Q: The target is Polyketide cyclase / dehydrase and lipid transport.

Target sequence: MTPIVSTFEVARPPHEVYAYLTDPTRFPEWQPDVARVRVEAGRPAGVGSRFATTRRIGRIEHTTTQEVTRSDPPHGWAARGVDGPFRPGATVTVEPIDGGGSRVTVALEFEGSGIGRLLPLEVIGRMAARSAPRSYQNLRRLLERDT

Starting minibinder: MKRATFTFDVENDAGEERIIEITLEYPDSISESDVRYMAEILAFQVFEFGDPAPVAEFQRRLLR

Predicted structure:
Amino acid sequence: MTPIVSTFEVARPPHEVYAYLTDPTRFPEWQPDVARVRVEAGRPAGVGSRFATTRRIGRIEHTTTQEVTRSDPPHGWAARGVDGPFRPGATVTVEPIDGGGSRVTVALEFEGSGIGRLLPLEVIGRMAARSAPRSYQNLRRLLERDT
Amino acid sequence: MKRATFTFDVENDAGEERIIEITLEYPDSISESDVRYMAEILAFQVFEFGDPAPVAEFQRRLLR
Repeated sequence: MTPIVSTFEVARPPHEVYAYLTDPTRFPEWQPDVARVRVEAGRPAGVGSRFATTRRIGRIEHTTTQEVTRSDPPHGWAARGVDGPFRPGATVTVEPIDGGGSRVTVALEFEGSGIGRLLPLEVIGRMAARSAPRSYQNLRRLLERDT
Repeated sequence: MKRATFTFDVENDAGEERIIEITLEYPDSISESDVRYMAEILAFQVFEFGDPAPVAEFQRRLLR
């Protein structure tokens, strides 16, 4: 499946942007459909850590577990779904830009396993288009707030 | 083969609520929880976009 790629700028230094963007416990603060995140106990931070994200759409909740596959602060991060028939994944790149800001690239991938491979591609595209732009707008606003 | 109807109470961004039922026929080898998860995704698509075609296509693929 071709990744859904978004690029946007944040007027904050890369280490600040990266730290916030890649902390799963902060996802509910900027991703409107995330109700809660639980980090799996007994694992160190970084590659191999796992977190379960519960997303709510209306009154429907579903939980997926992802594992961090890359952690290279303040530049690169990635996670991949490890359970169930529908497995979302993300790759994040944070680059410095002139003036002390950051350019963020997020690549979203969705992989089906078993029955999940039968989902029509337009369903996957609609899911990503529904929430990702608003999440990035919220992220930018939160990080750029006059703190 | 099993046949099940899944019922979801879905809500859109405008606060509208609707009960969506998804009926699927699927092989016994597939767990009901996996089928329910797919039905949940499909129910949201039907409600949010008003388009049942992906449900019918998913059902066709299940039966192949």

All structures and binding changes here are computed predictions, not measurements.

What's the likely effect of Y37F in the binder?

A: Likely a loss in binding. Y37, in the first helix, rests against target H62, P85 and F86. Phenylalanine lacks only the hydroxyl, suggesting that group matters, but the mutant's placement is too uncertain to show why.

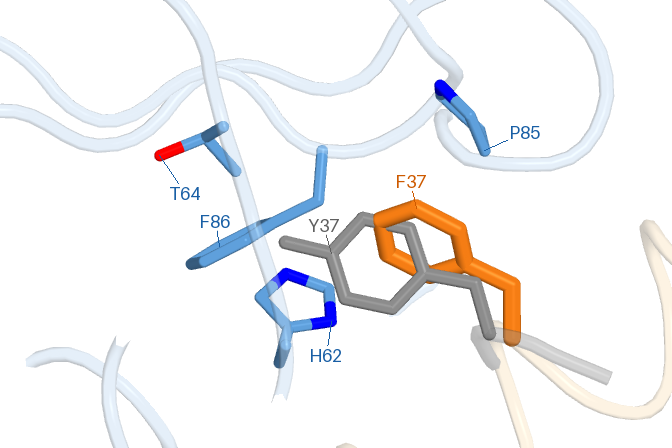
Y37F beside target H62, T64, P85 and F86, with the old side chain gray, the new one orange and target residues blue. The close-ups each come from a single predicted structure, whose polar contacts are dashed; the discussion ignores those that don't recur across predictions.

Q: Is F49Y a favourable change for binding?

A: Neutral, by prediction. Either ring at this first-helix position leans on target R126, and the added hydroxyl finds no new partner. The starting design remains the current lead.

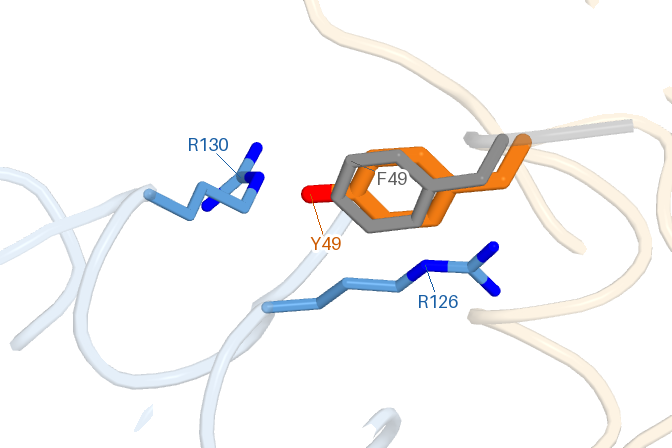
F49Y with target R126 and R130.

Q: Would R61F strengthen the binder's grip?

A: No, it is predicted to weaken it. R61, in the second helix, lies against target L118 and hydrogen-bonds to its backbone. Phenylalanine cannot make that bond, a plausible cause, though its own contacts are uncertain.

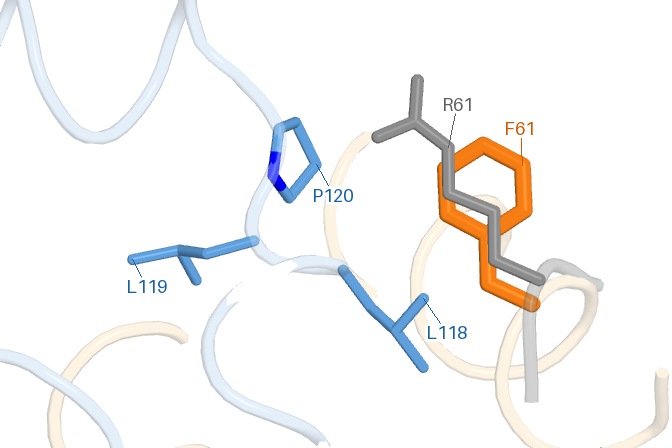
R61F with target L118, L119 and P120.

Q: What's F58I likely to do to binding?

A: Likely diminish it. F58, in the second helix, covers target I115, L118 and L119. The smaller isoleucine may fill this hydrophobic patch less well, but there is no reliable structure to confirm that.

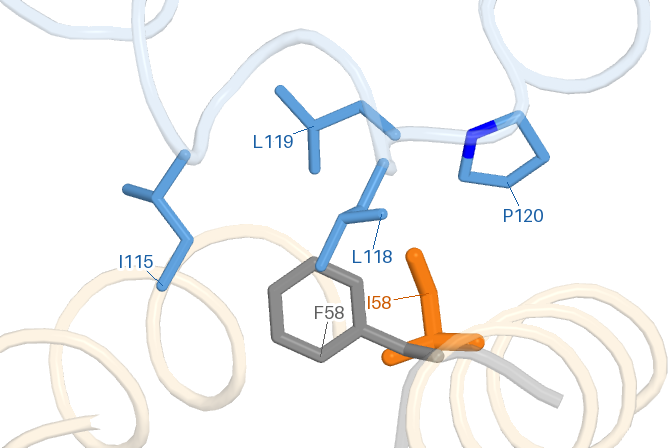
F58I with target I115, L118, L119 and P120.

Q: Characterise the effect of M38N on binding.

A: Very unfavourable: predicted binding suffers badly. M38 reaches from the first helix to target P85, I115 and L119. The mutant cannot be placed with confidence, but short, polar asparagine probably suits those oily neighbours poorly.

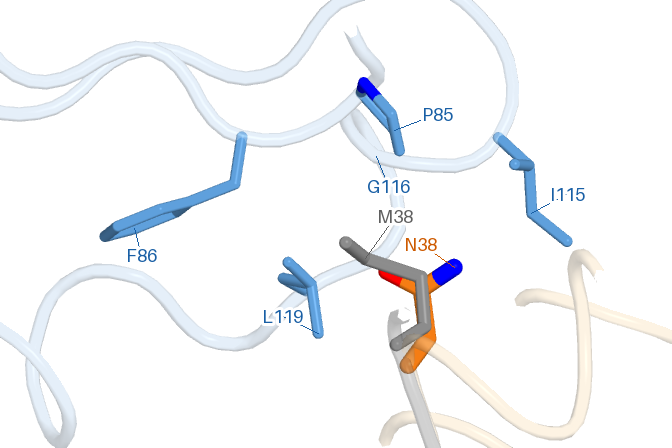
M38N with target P85, F86, I115, G116 and L119.

Q: What's the likely effect of R61L?

A: Likely a loss in binding. Leucine could offer target L118 a nonpolar surface, but not arginine's hydrogen bond to the backbone. That explanation is an inference, since the mutant's bound arrangement is unclear.

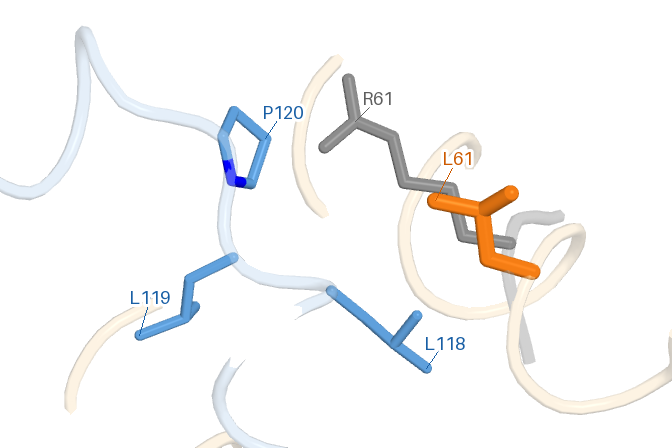
R61L with target L118, L119 and P120.

Q: Is F44I a favourable change?

A: Yes, it is predicted to be favourable, and it becomes the current lead. In the first helix, F44 touches target I57 and R130, while isoleucine keeps only I57. Binder E48 now meets target I57 too, and binder M38 reaches target G116, though binder Q45 and P54 lose target R126 and E122, respectively. The smaller side chain may let the helix settle differently.

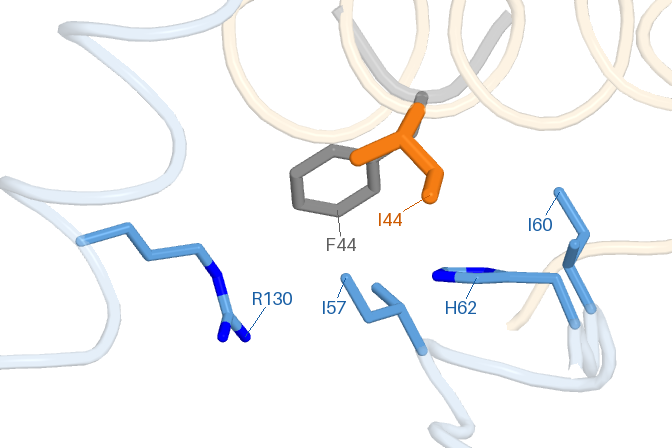
F44I with target I57, I60, H62 and R130.

Q: Would adding Q45Y strengthen the grip?

A: Yes, it strengthens modelled binding and joins F44I in the current lead. Q45, in the first helix, touches only target V123. Tyrosine spans V123, R126 and M127 and hydrogen-bonds to R126, so a broad ring with a polar tip seems to suit this mixed surface. Among other shifts, binder Y37 gains a hydrogen bond to target H62, while binder E11 loses a salt bridge to target R59.

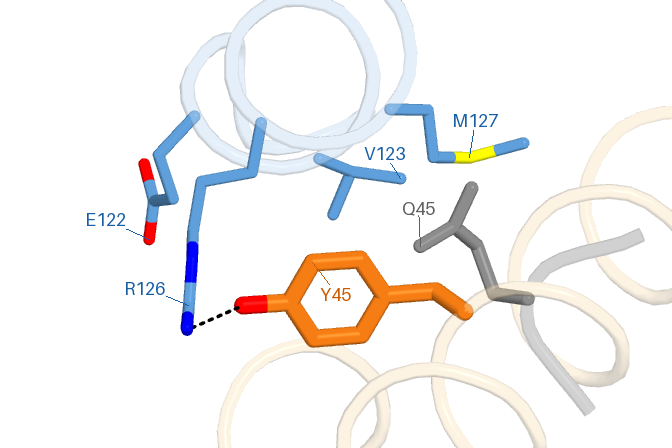
Q45Y with target E122, V123, R126 and M127.

Q: What's M38L likely to do to binding?

A: Likely enhance it, so the current lead becomes M38L+F44I+Q45Y. Before this step, methionine contacts target P85, F86, I115 and L119; leucine contacts F86, I115 and L118. Its branched hydrophobic shape may fit better. Binder D51 gains a salt bridge to target R126, and binder R61 a hydrogen bond to the target's R117 backbone. Binder Y37 trades target H62 and P85 for F86.

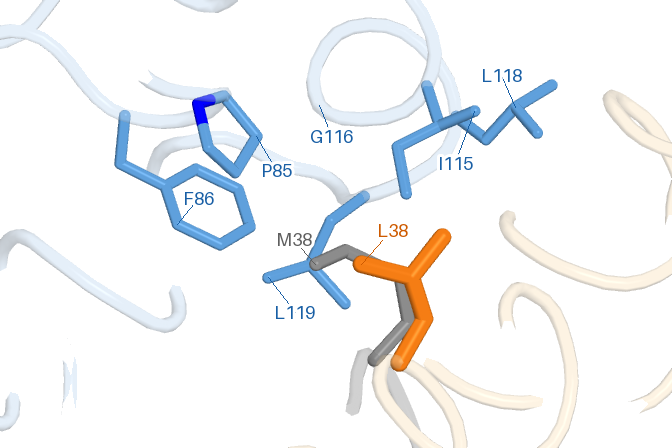
M38L with target P85, F86, I115, G116, L118 and L119.

Q: Characterise the effect of E40Q.

A: Neutral: computed binding is about the same. Glutamate and glutamine both lie against target I60 from the first helix, so the charge appears unimportant.

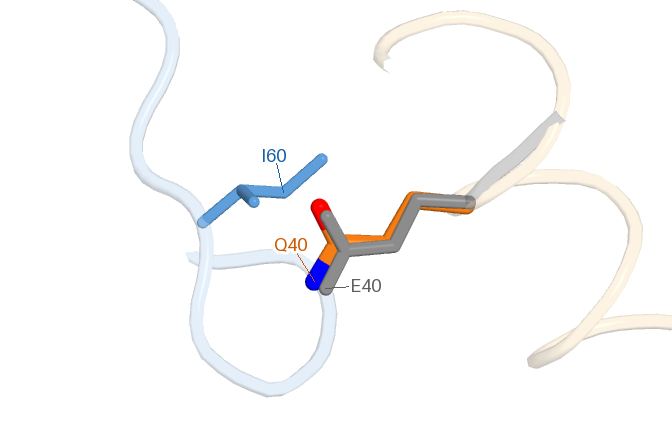
E40Q with target I60.

Q: What's the likely effect of E57K?

A: Likely a loss in binding. Both residues at this second-helix position touch target P120, and lysine even adds a salt bridge to target E122. The contacts don't explain the loss.

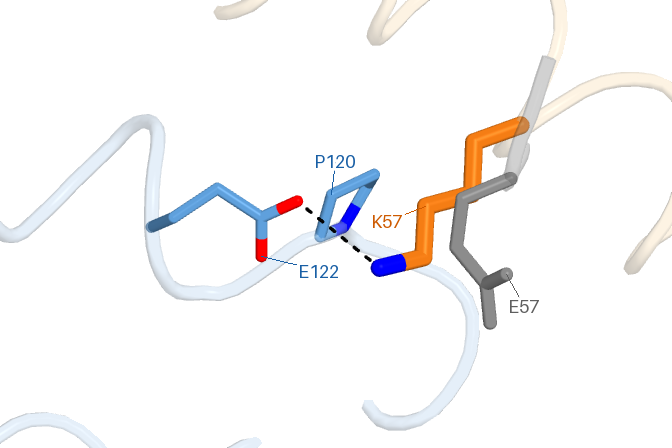
E57K with target P120 and E122.

Q: Is R61D a favourable change?

A: No, it is predicted to be strongly unfavourable. In the current lead, R61 hydrogen-bonds to the target backbone at R117 and L119 and rests on L118 and P120. Aspartate keeps only L118, and binder D51 loses its salt bridge to target R126. Like phenylalanine and leucine, aspartate lacks arginine's hydrogen-bond donors, which may explain all three losses.

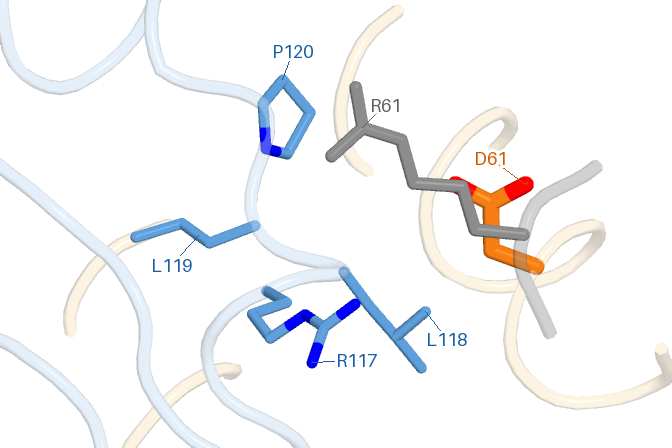
R61D with target R117, L118, L119 and P120.

Q: Would E17Q strengthen the grip?

A: No, modelled binding stays roughly where it was. In the binder's second strand, either residue only grazes target R59, so there is probably little to lose.

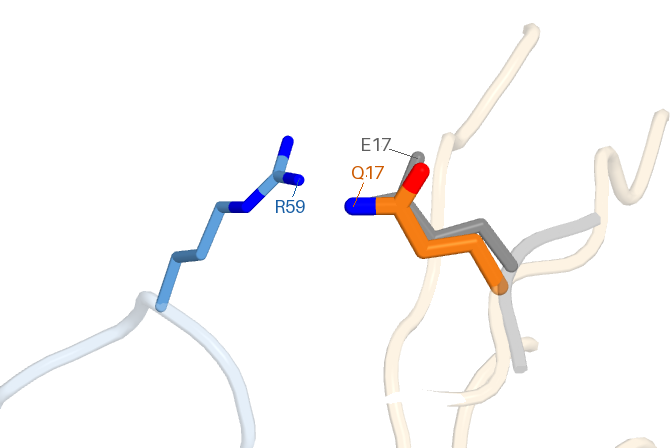
E17Q with target R59.

Q: What's L42K likely to do to binding?

A: Likely diminish it sharply. L42, in the first helix, sits against target L119. The mutation yields no dependable structure, but burying a charge against that leucine would presumably be costly.

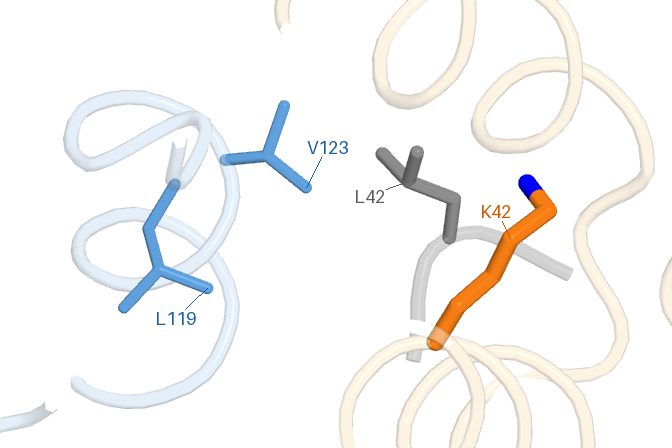
L42K with target L119 and V123.

Q: Characterise the effect of E40G.

A: Very unfavourable: predicted binding falls steeply. Glycine all but loses the contact with target I60 that glutamate and glutamine both make, and its flexibility may also destabilise the helix.

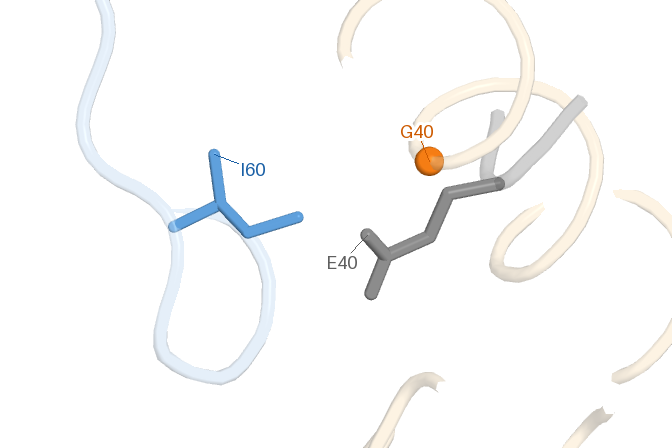
E40G with target I60.

Q: What's the likely effect of I30L?

A: Likely no real change. I30, in a binder loop, just brushes target L118. Leucine makes fuller contact, with no evident benefit.

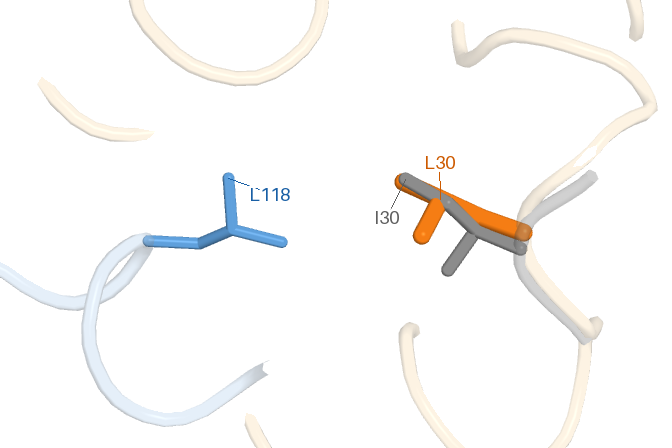
I30L with target L118.

Q: Is L42V a favourable change?

A: It is expected to be neither favourable nor harmful. Valine keeps the contact with target L119, which binder L38 and I41 now also reach, perhaps compensating for the smaller side chain.

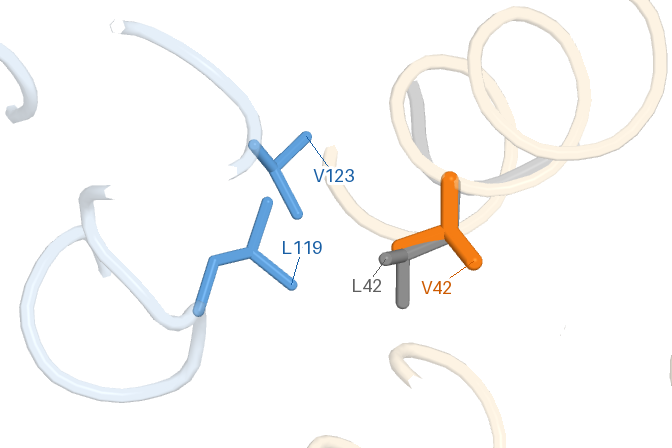
L42V with target L119 and V123.

Q: Which design comes out best overall?

A: M38L+F44I+Q45Y, which is predicted to bind far better than the starting design and has a confidently modelled interface.

Final sequence: MKRATFTFDVENDAGEERIIEITLEYPDSISESDVRYLAEILAIYVFEFGDPAPVAEFQRRLLR

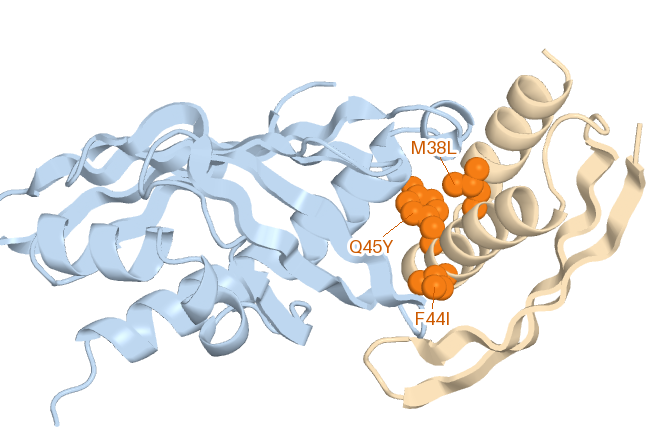
The final complex, with the target pale blue, the binder pale orange and the side chains of M38L+F44I+Q45Y as orange spheres.

Q: What does this target want from a binder?

A: The predictions favour two helices with a hydrophobic face and polar contacts around it. Binder L38, L42 and F58 cover the target's I115, L118 and L119 patch, while binder Y37, L38 and I41 meet target F86. Valine also serves at binder position 42. Position 44 prefers isoleucine to phenylalanine against target I57, and position 40 accepts glutamate or glutamine against target I60. Tyrosine at binder position 45 offers both packing and a hydrogen bond to target R126, and arginine at 61 donates hydrogen bonds to the target backbone.

In the binder, the predictions argue most strongly against polar or charged residues at 38 and 42, glycine at 40 and aspartate at 61. They also disfavour hydrophobic replacements for R61, removing Y37's hydroxyl, shrinking F58 to isoleucine and placing lysine at 57.